The target is a DUF4352 domain-containing protein from Listeria.

Target sequence: MSPEGFKVSNVAPILGGNVTNIYVNSDASFVKIFRNLTITINQVKAEKLTAPTKKAPASDPQSYLNGKNGYVVTLDVSIQNRSNKDVIYKANEISLMNASKSVGGSLDNFVPDAYKLVGSKKDPFVFAPHKTARGLVTFTMDEATYDSIKNNTKIGVLNPDDFDNTLKDKDDDIVVPYNIH

Starting nanobody, numbered sequentially: QVQLVESGGGLVQPGGSLRLSCAASGSGFILIKSGWYRQAPGKQRELVAHIRWTGSTKYADSVKGRFTISRDNAKNTVYLQMNSLKPEDTAVYYCNEEHVDDSFTSPEDYKPIYSWGQGTQVTVSS

All structures and binding outcomes described here were computed, and none was measured.

Round 1 tested Y59N in the binder's CDR2, where the tyrosine only grazed target N165 and L167. Predicted binding was essentially unchanged. The asparagine made no lasting contact, suggesting that the ring had contributed little. The starting design remained the template, the best design so far.

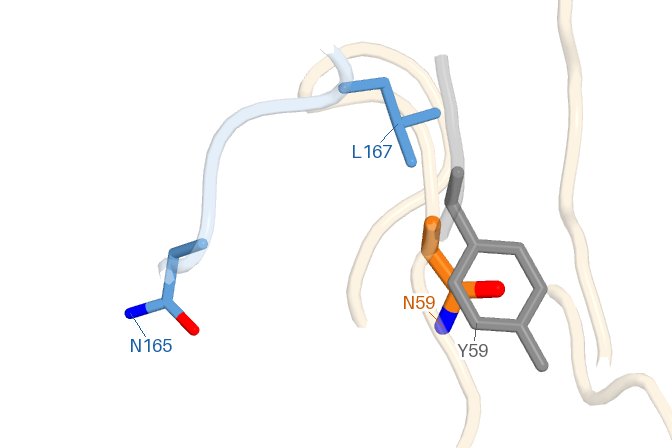
Y59N beside target N165 and L167, with the old side chain gray, the new one orange and target residues blue. Each close-up shows one of several predicted models, with close polar atoms joined by dashes; the description keeps to bonds found in a majority of the models.

Round 2 combined T54G+D102Y. T54, in CDR2, hydrogen-bonded to target E93 and lay against L158. D102, in CDR3, formed a salt bridge with target K154 and hydrogen bonds to A99, N152 and K154. The modelled interaction became far weaker, and the binder could not be placed reliably. Removing polar anchors from both loops may explain this, although their shares could not be separated.

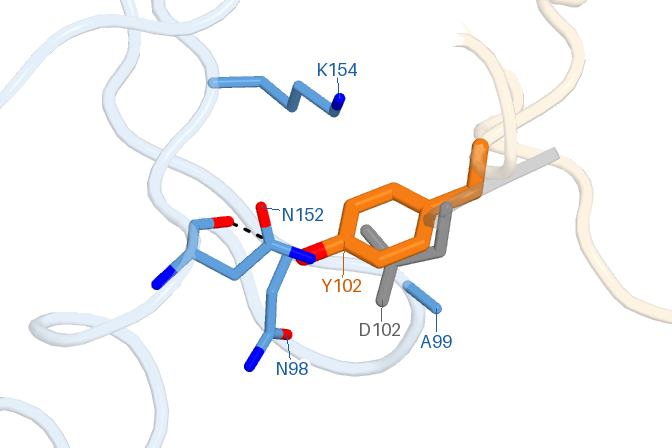
D102Y with target N98, A99, N152 and K154.

In round 3, S56D replaced a CDR2 serine that hydrogen-bonded to target E93. Predicted binding improved, and the variant became the template. The new contacts did not explain the gain, since the aspartate sat near the like charge of E93.

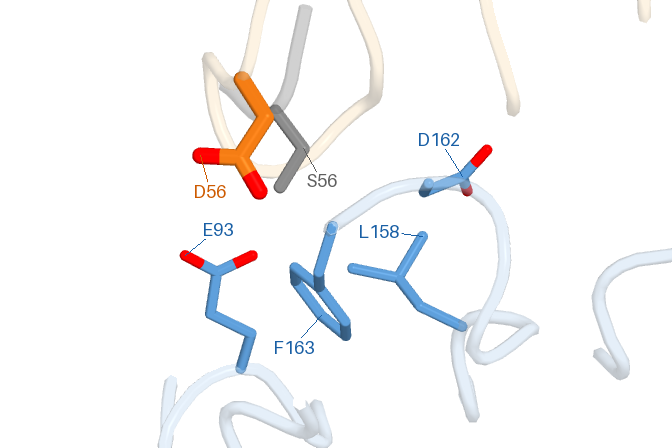
S56D with target E93, L158, D162 and F163.

Round 4 introduced Y59F+V100R, where the old residues brushed target L167 and V175, respectively. The result was a much poorer predicted binder. F59 stayed peripheral, while R100, in CDR3, rested on target V175 and hydrogen-bonded to the D173 backbone. Binder F104 lost its packing against target K154, V176 and P177, so the long arginine may have displaced its own loop.

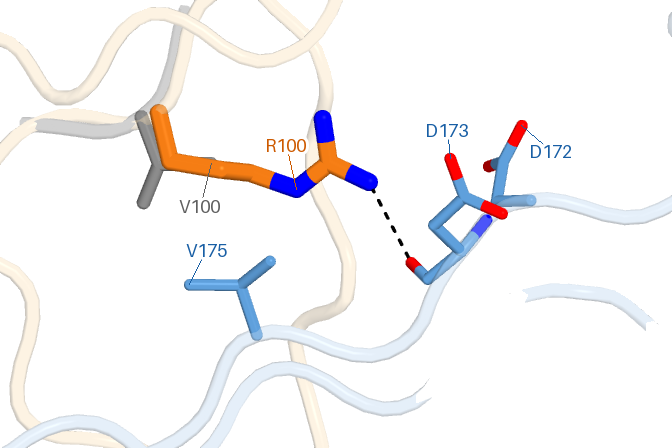
V100R with target D172, D173 and V175.

G28T, in round 5, altered a CDR1 glycine that lightly touched target A99. Predicted binding was reduced. The threonine made the same marginal contact, but binder K58 lost its hydrogen bonds to the backbone of target D161 and T166. A branched residue may have restricted the loop, though the cause was unclear.

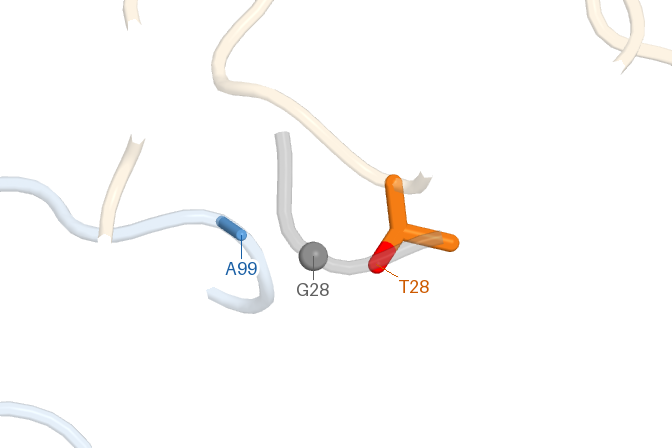
G28T beside target A99.

Round 6 paired E98R+Y110F in CDR3. E98 had no stable partner, and Y110 lay against target V175. The pair was superior by the score and entered the template. R98 formed a salt bridge with target D172, F110 spread across I174, V175 and V176, and binder K33 gained a salt bridge with target D162. Better charge matching and a more hydrophobic ring could both have helped. The K58 backbone bonds vanished here too, so their loss alone was unlikely to explain round 5.

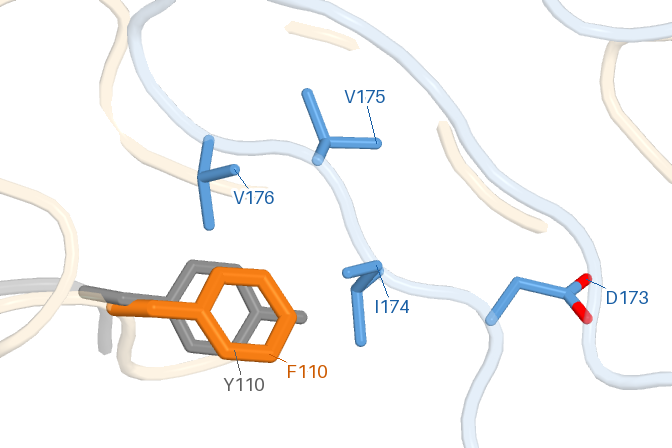
Y110F with target D173, I174, V175 and V176.

Round 7 tried the reversion D56S, removing the aspartate near target E93. Predicted binding hardly moved, and the template kept D56. The serine only skimmed E93, so the earlier advantage of aspartate seemed to depend on its surroundings.

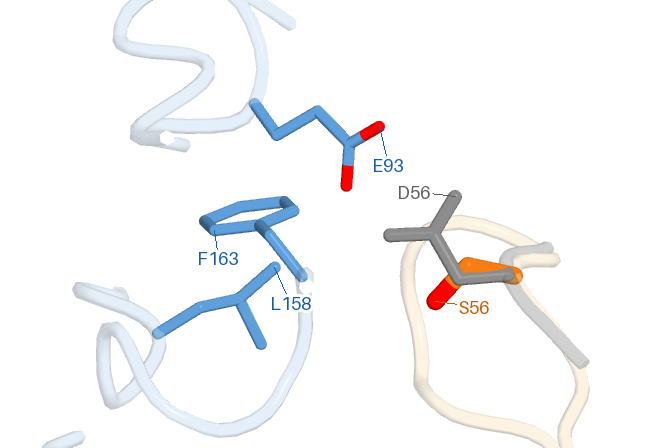
D56S with target E93, L158 and F163.

In round 8, K33I+R98A replaced the CDR1 and CDR3 residues that formed salt bridges with target D162 and D172. This was predicted to diminish binding sharply. Neither new residue held a contact, the binder shifted, and its T54 lost the hydrogen bond to target E93. Positive charge facing this acidic surface probably helped to orient the binder, but neither position was tested alone.

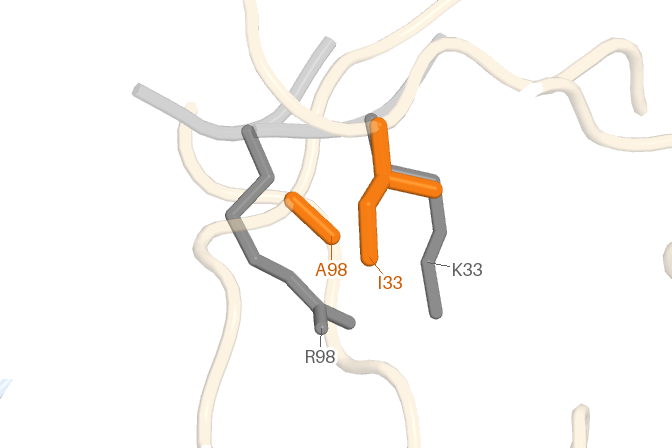
K33I+R98A, with the old binder laid onto the new pose and no target residue near enough to draw.

Round 9 made the reversions D56S+F110Y, at the aspartate near target E93 and the ring covering target I174 to V176. The modelled interaction got weaker. Y110 kept that packing and even added a hydrogen bond to the target D173 backbone. Because D56S alone had been neutral, the tyrosine was the likelier cause, perhaps because its hydroxyl was costly to strip of water.

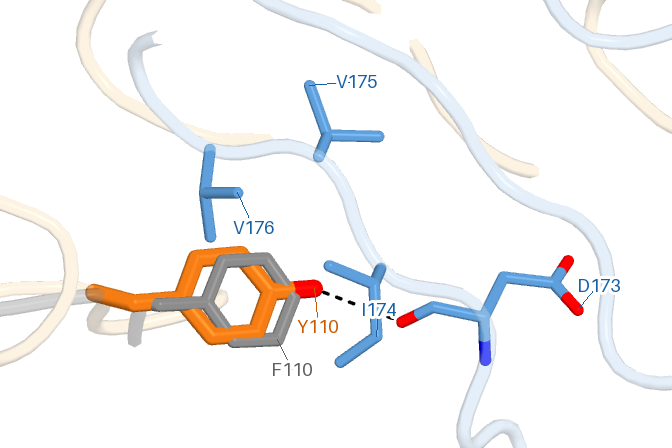
F110Y with target D173, I174, V175 and V176.

Round 10 tested R52Y+D102H. R52, in CDR2, touched target L158 and formed a salt bridge with D162, while binder D102 engaged target A99, N152 and K154. The variant was far inferior by the score and had no dependable binding pose. As in round 2, a ring had replaced the carboxylate at 102, a plausible shared cause, though the bulky Y52 might also have interfered.

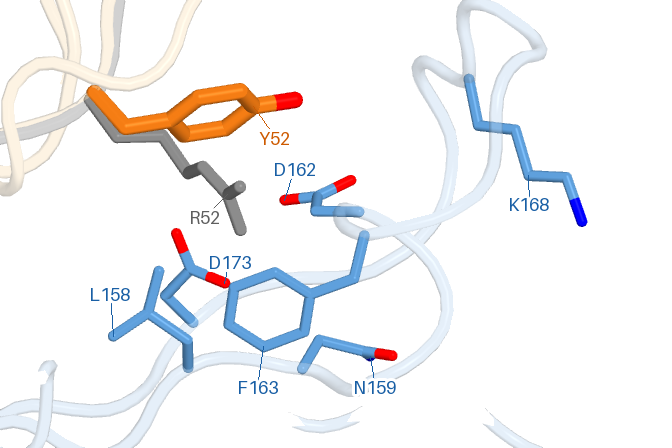
R52Y laid onto the earlier design's pose, near target L158, D162, F163 and D173.

S106F, in round 11, changed a CDR3 serine at the fringe of target P177. Predicted binding stayed level, and the serine was retained. The phenylalanine made equally little contact, so its added surface apparently went unused.

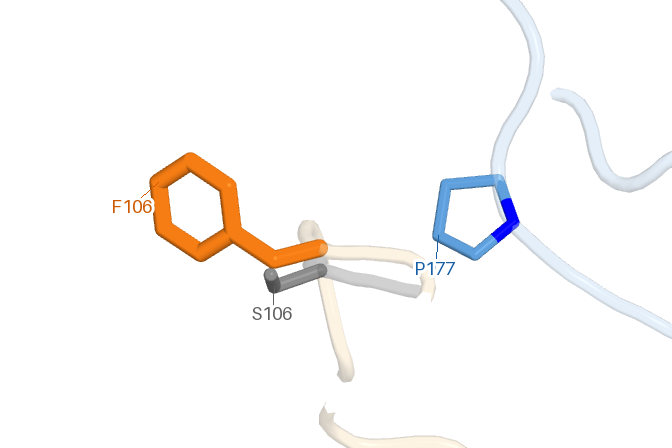
S106F beside target P177.

Round 12 brought R52V+F104L. R52 contacted target L158 and D162, and F104 lay against target K154, V176 and P177 while hydrogen-bonding to K154 through its backbone. The modelled interaction grew stronger, and both substitutions joined the template. V52 still met L158, and L104 kept the backbone bond and the P177 contact. Binder K33 gained a salt bridge with target D173, and binder I30 and W53 added packing against target A99 and V157. The smaller side chains may have let their neighbors settle closer, but neither could be credited alone.

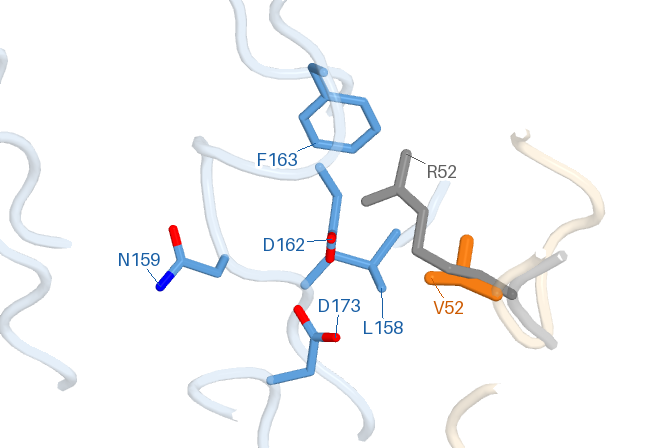
R52V with target L158, N159, D162, F163 and D173.

In round 13, T54L+L104Y replaced the threonine bonded to target E93 and the leucine held at target K154 and P177. Predicted binding fell steeply. L54 could not hydrogen-bond to E93. Y104 gained hydrogen bonds to the target backbone at V175 and V176 but lost the one to K154, and binder L47 left target L167. The new bonds apparently did not repay the disruption.

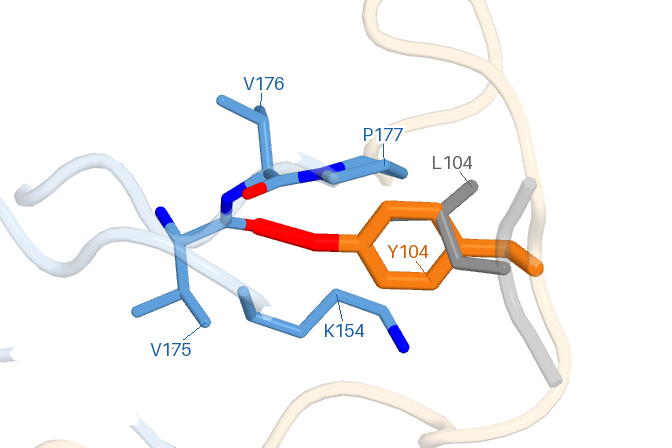
L104Y with target K154, V175, V176 and P177.

Round 14 revisited those residues and their contacts with T54N+L104V. This too was a far poorer predicted binder. N54 kept the bond to target E93 without the packing against L158, and V104 kept the bond to target K154 without reaching P177. Binder D56 also lost a salt bridge that it made with target K90 in the template. Hydrogen bonds without the accompanying nonpolar fit seemed insufficient.

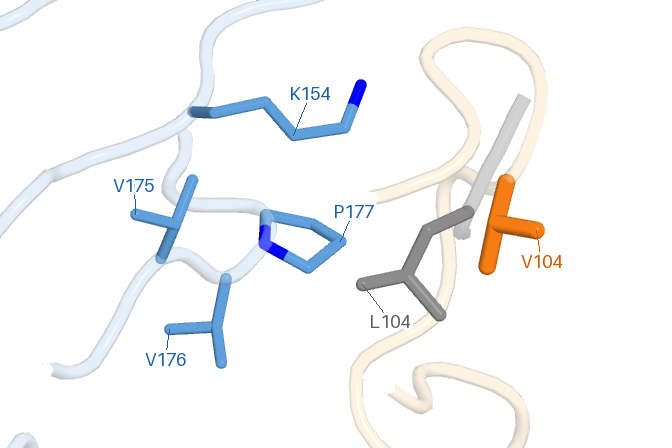
L104V with target K154, V175, V176 and P177.

D102E, in round 15, lengthened the acid engaging target A99, N152 and K154. Predicted binding was about the same, so D102 stayed. The glutamate lost the K154 salt bridge and the side-chain bond to N152 but preserved the hydrogen bonds involving either chain's backbone. That network may have mattered more than the ion pair.

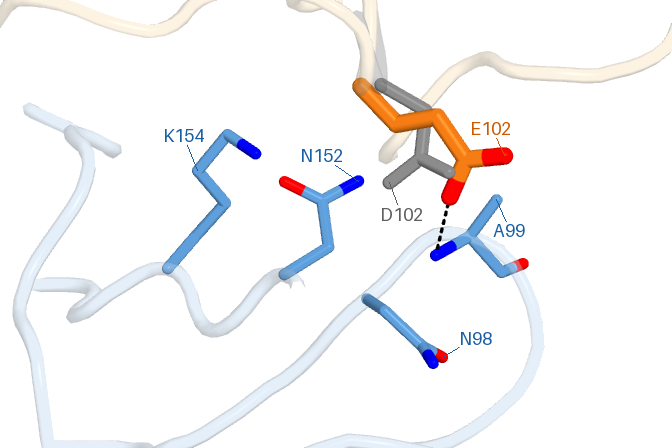
D102E with target N98, A99, N152 and K154.

Round 16 tested Y114D at a CDR3 position with no persistent target contact. The score showed no real difference, and the template was kept. D114 also found no partner, and the loss of the salt bridge between binder K33 and target D162 was tolerated.

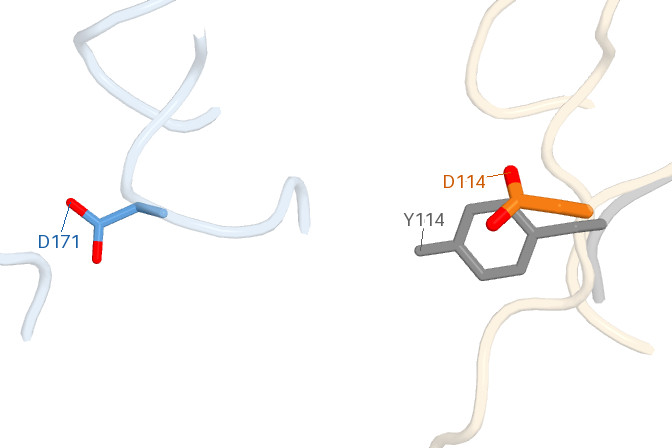
Y114D near target D171.

Round 17 combined I30T+I32Q in CDR1. I30 nestled among target M97, N98, A99, K154 and V175, and I32 leaned on target D173 and V175. Predicted binding was greatly reduced, with no trustworthy placement of the binder. Polar side chains probably could not replace the isoleucines on this largely hydrophobic patch.

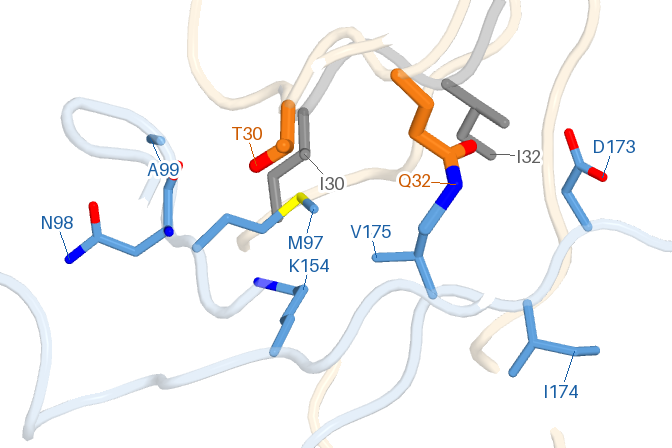
I30T+I32Q with target M97, N98, A99, K154, D173 and V175.

In round 18, R98Q+Y114T changed CDR3 residues that had no regular target contact in this template. Predicted binding was effectively unchanged, and neither was adopted. The replacements also stayed unengaged, consistent with the earlier salt bridge from R98 having already lapsed.

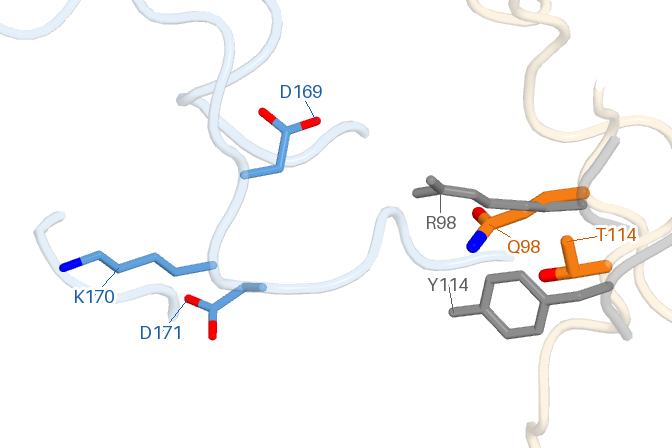
R98Q+Y114T near target D169, K170 and D171.

The best design was the template from round 12, carrying R52V+S56D+E98R+F104L+Y110F. It was a far better predicted binder than the starting nanobody, with a confidently modelled interface.

Final sequence: QVQLVESGGGLVQPGGSLRLSCAASGSGFILIKSGWYRQAPGKQRELVAHIVWTGDTKYADSVKGRFTISRDNAKNTVYLQMNSLKPEDTAVYYCNERHVDDSLTSPEDFKPIYSWGQGTQVTVSS

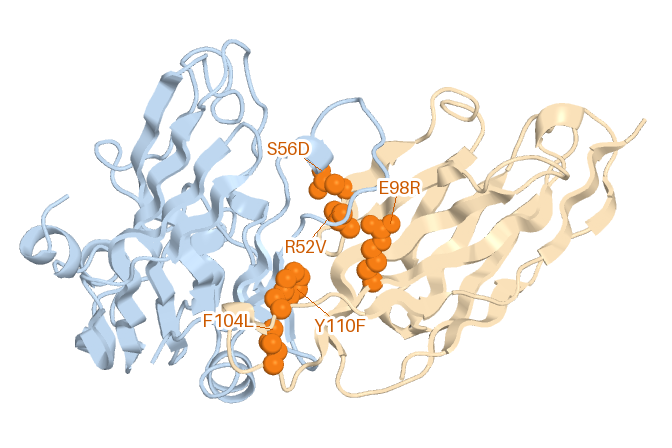
The final complex, with the target pale blue, the binder pale orange and the substituted side chains as orange spheres.

The predictions favored hydrophobic coverage of the target's strands: binder I30 and I32 around target M97 and V175, F110 along I174 to V176, and L104 against P177. Binder W53, never varied, spanned target S95, M97 and G156 to L158, with a compact V52 beside it.

Around this core, the favored designs kept threonine at binder position 54 for both target E93 and L158, an acid at 102 near target A99, N152 and K154, and lysine at 33 facing target D162 and D173. Aspartate at 56 helped in one context only, while positions 59, 106 and 114, and eventually 98, tolerated change.

The predictions disfavored threonine at 28 and tyrosine at 110. On the evidence of paired substitutions only, they also argued against polar residues at 30 and 32, rings at 102, arginine at 100, tyrosine or valine at 104, replacing T54, and removing the positive charges at 33 and 98 together.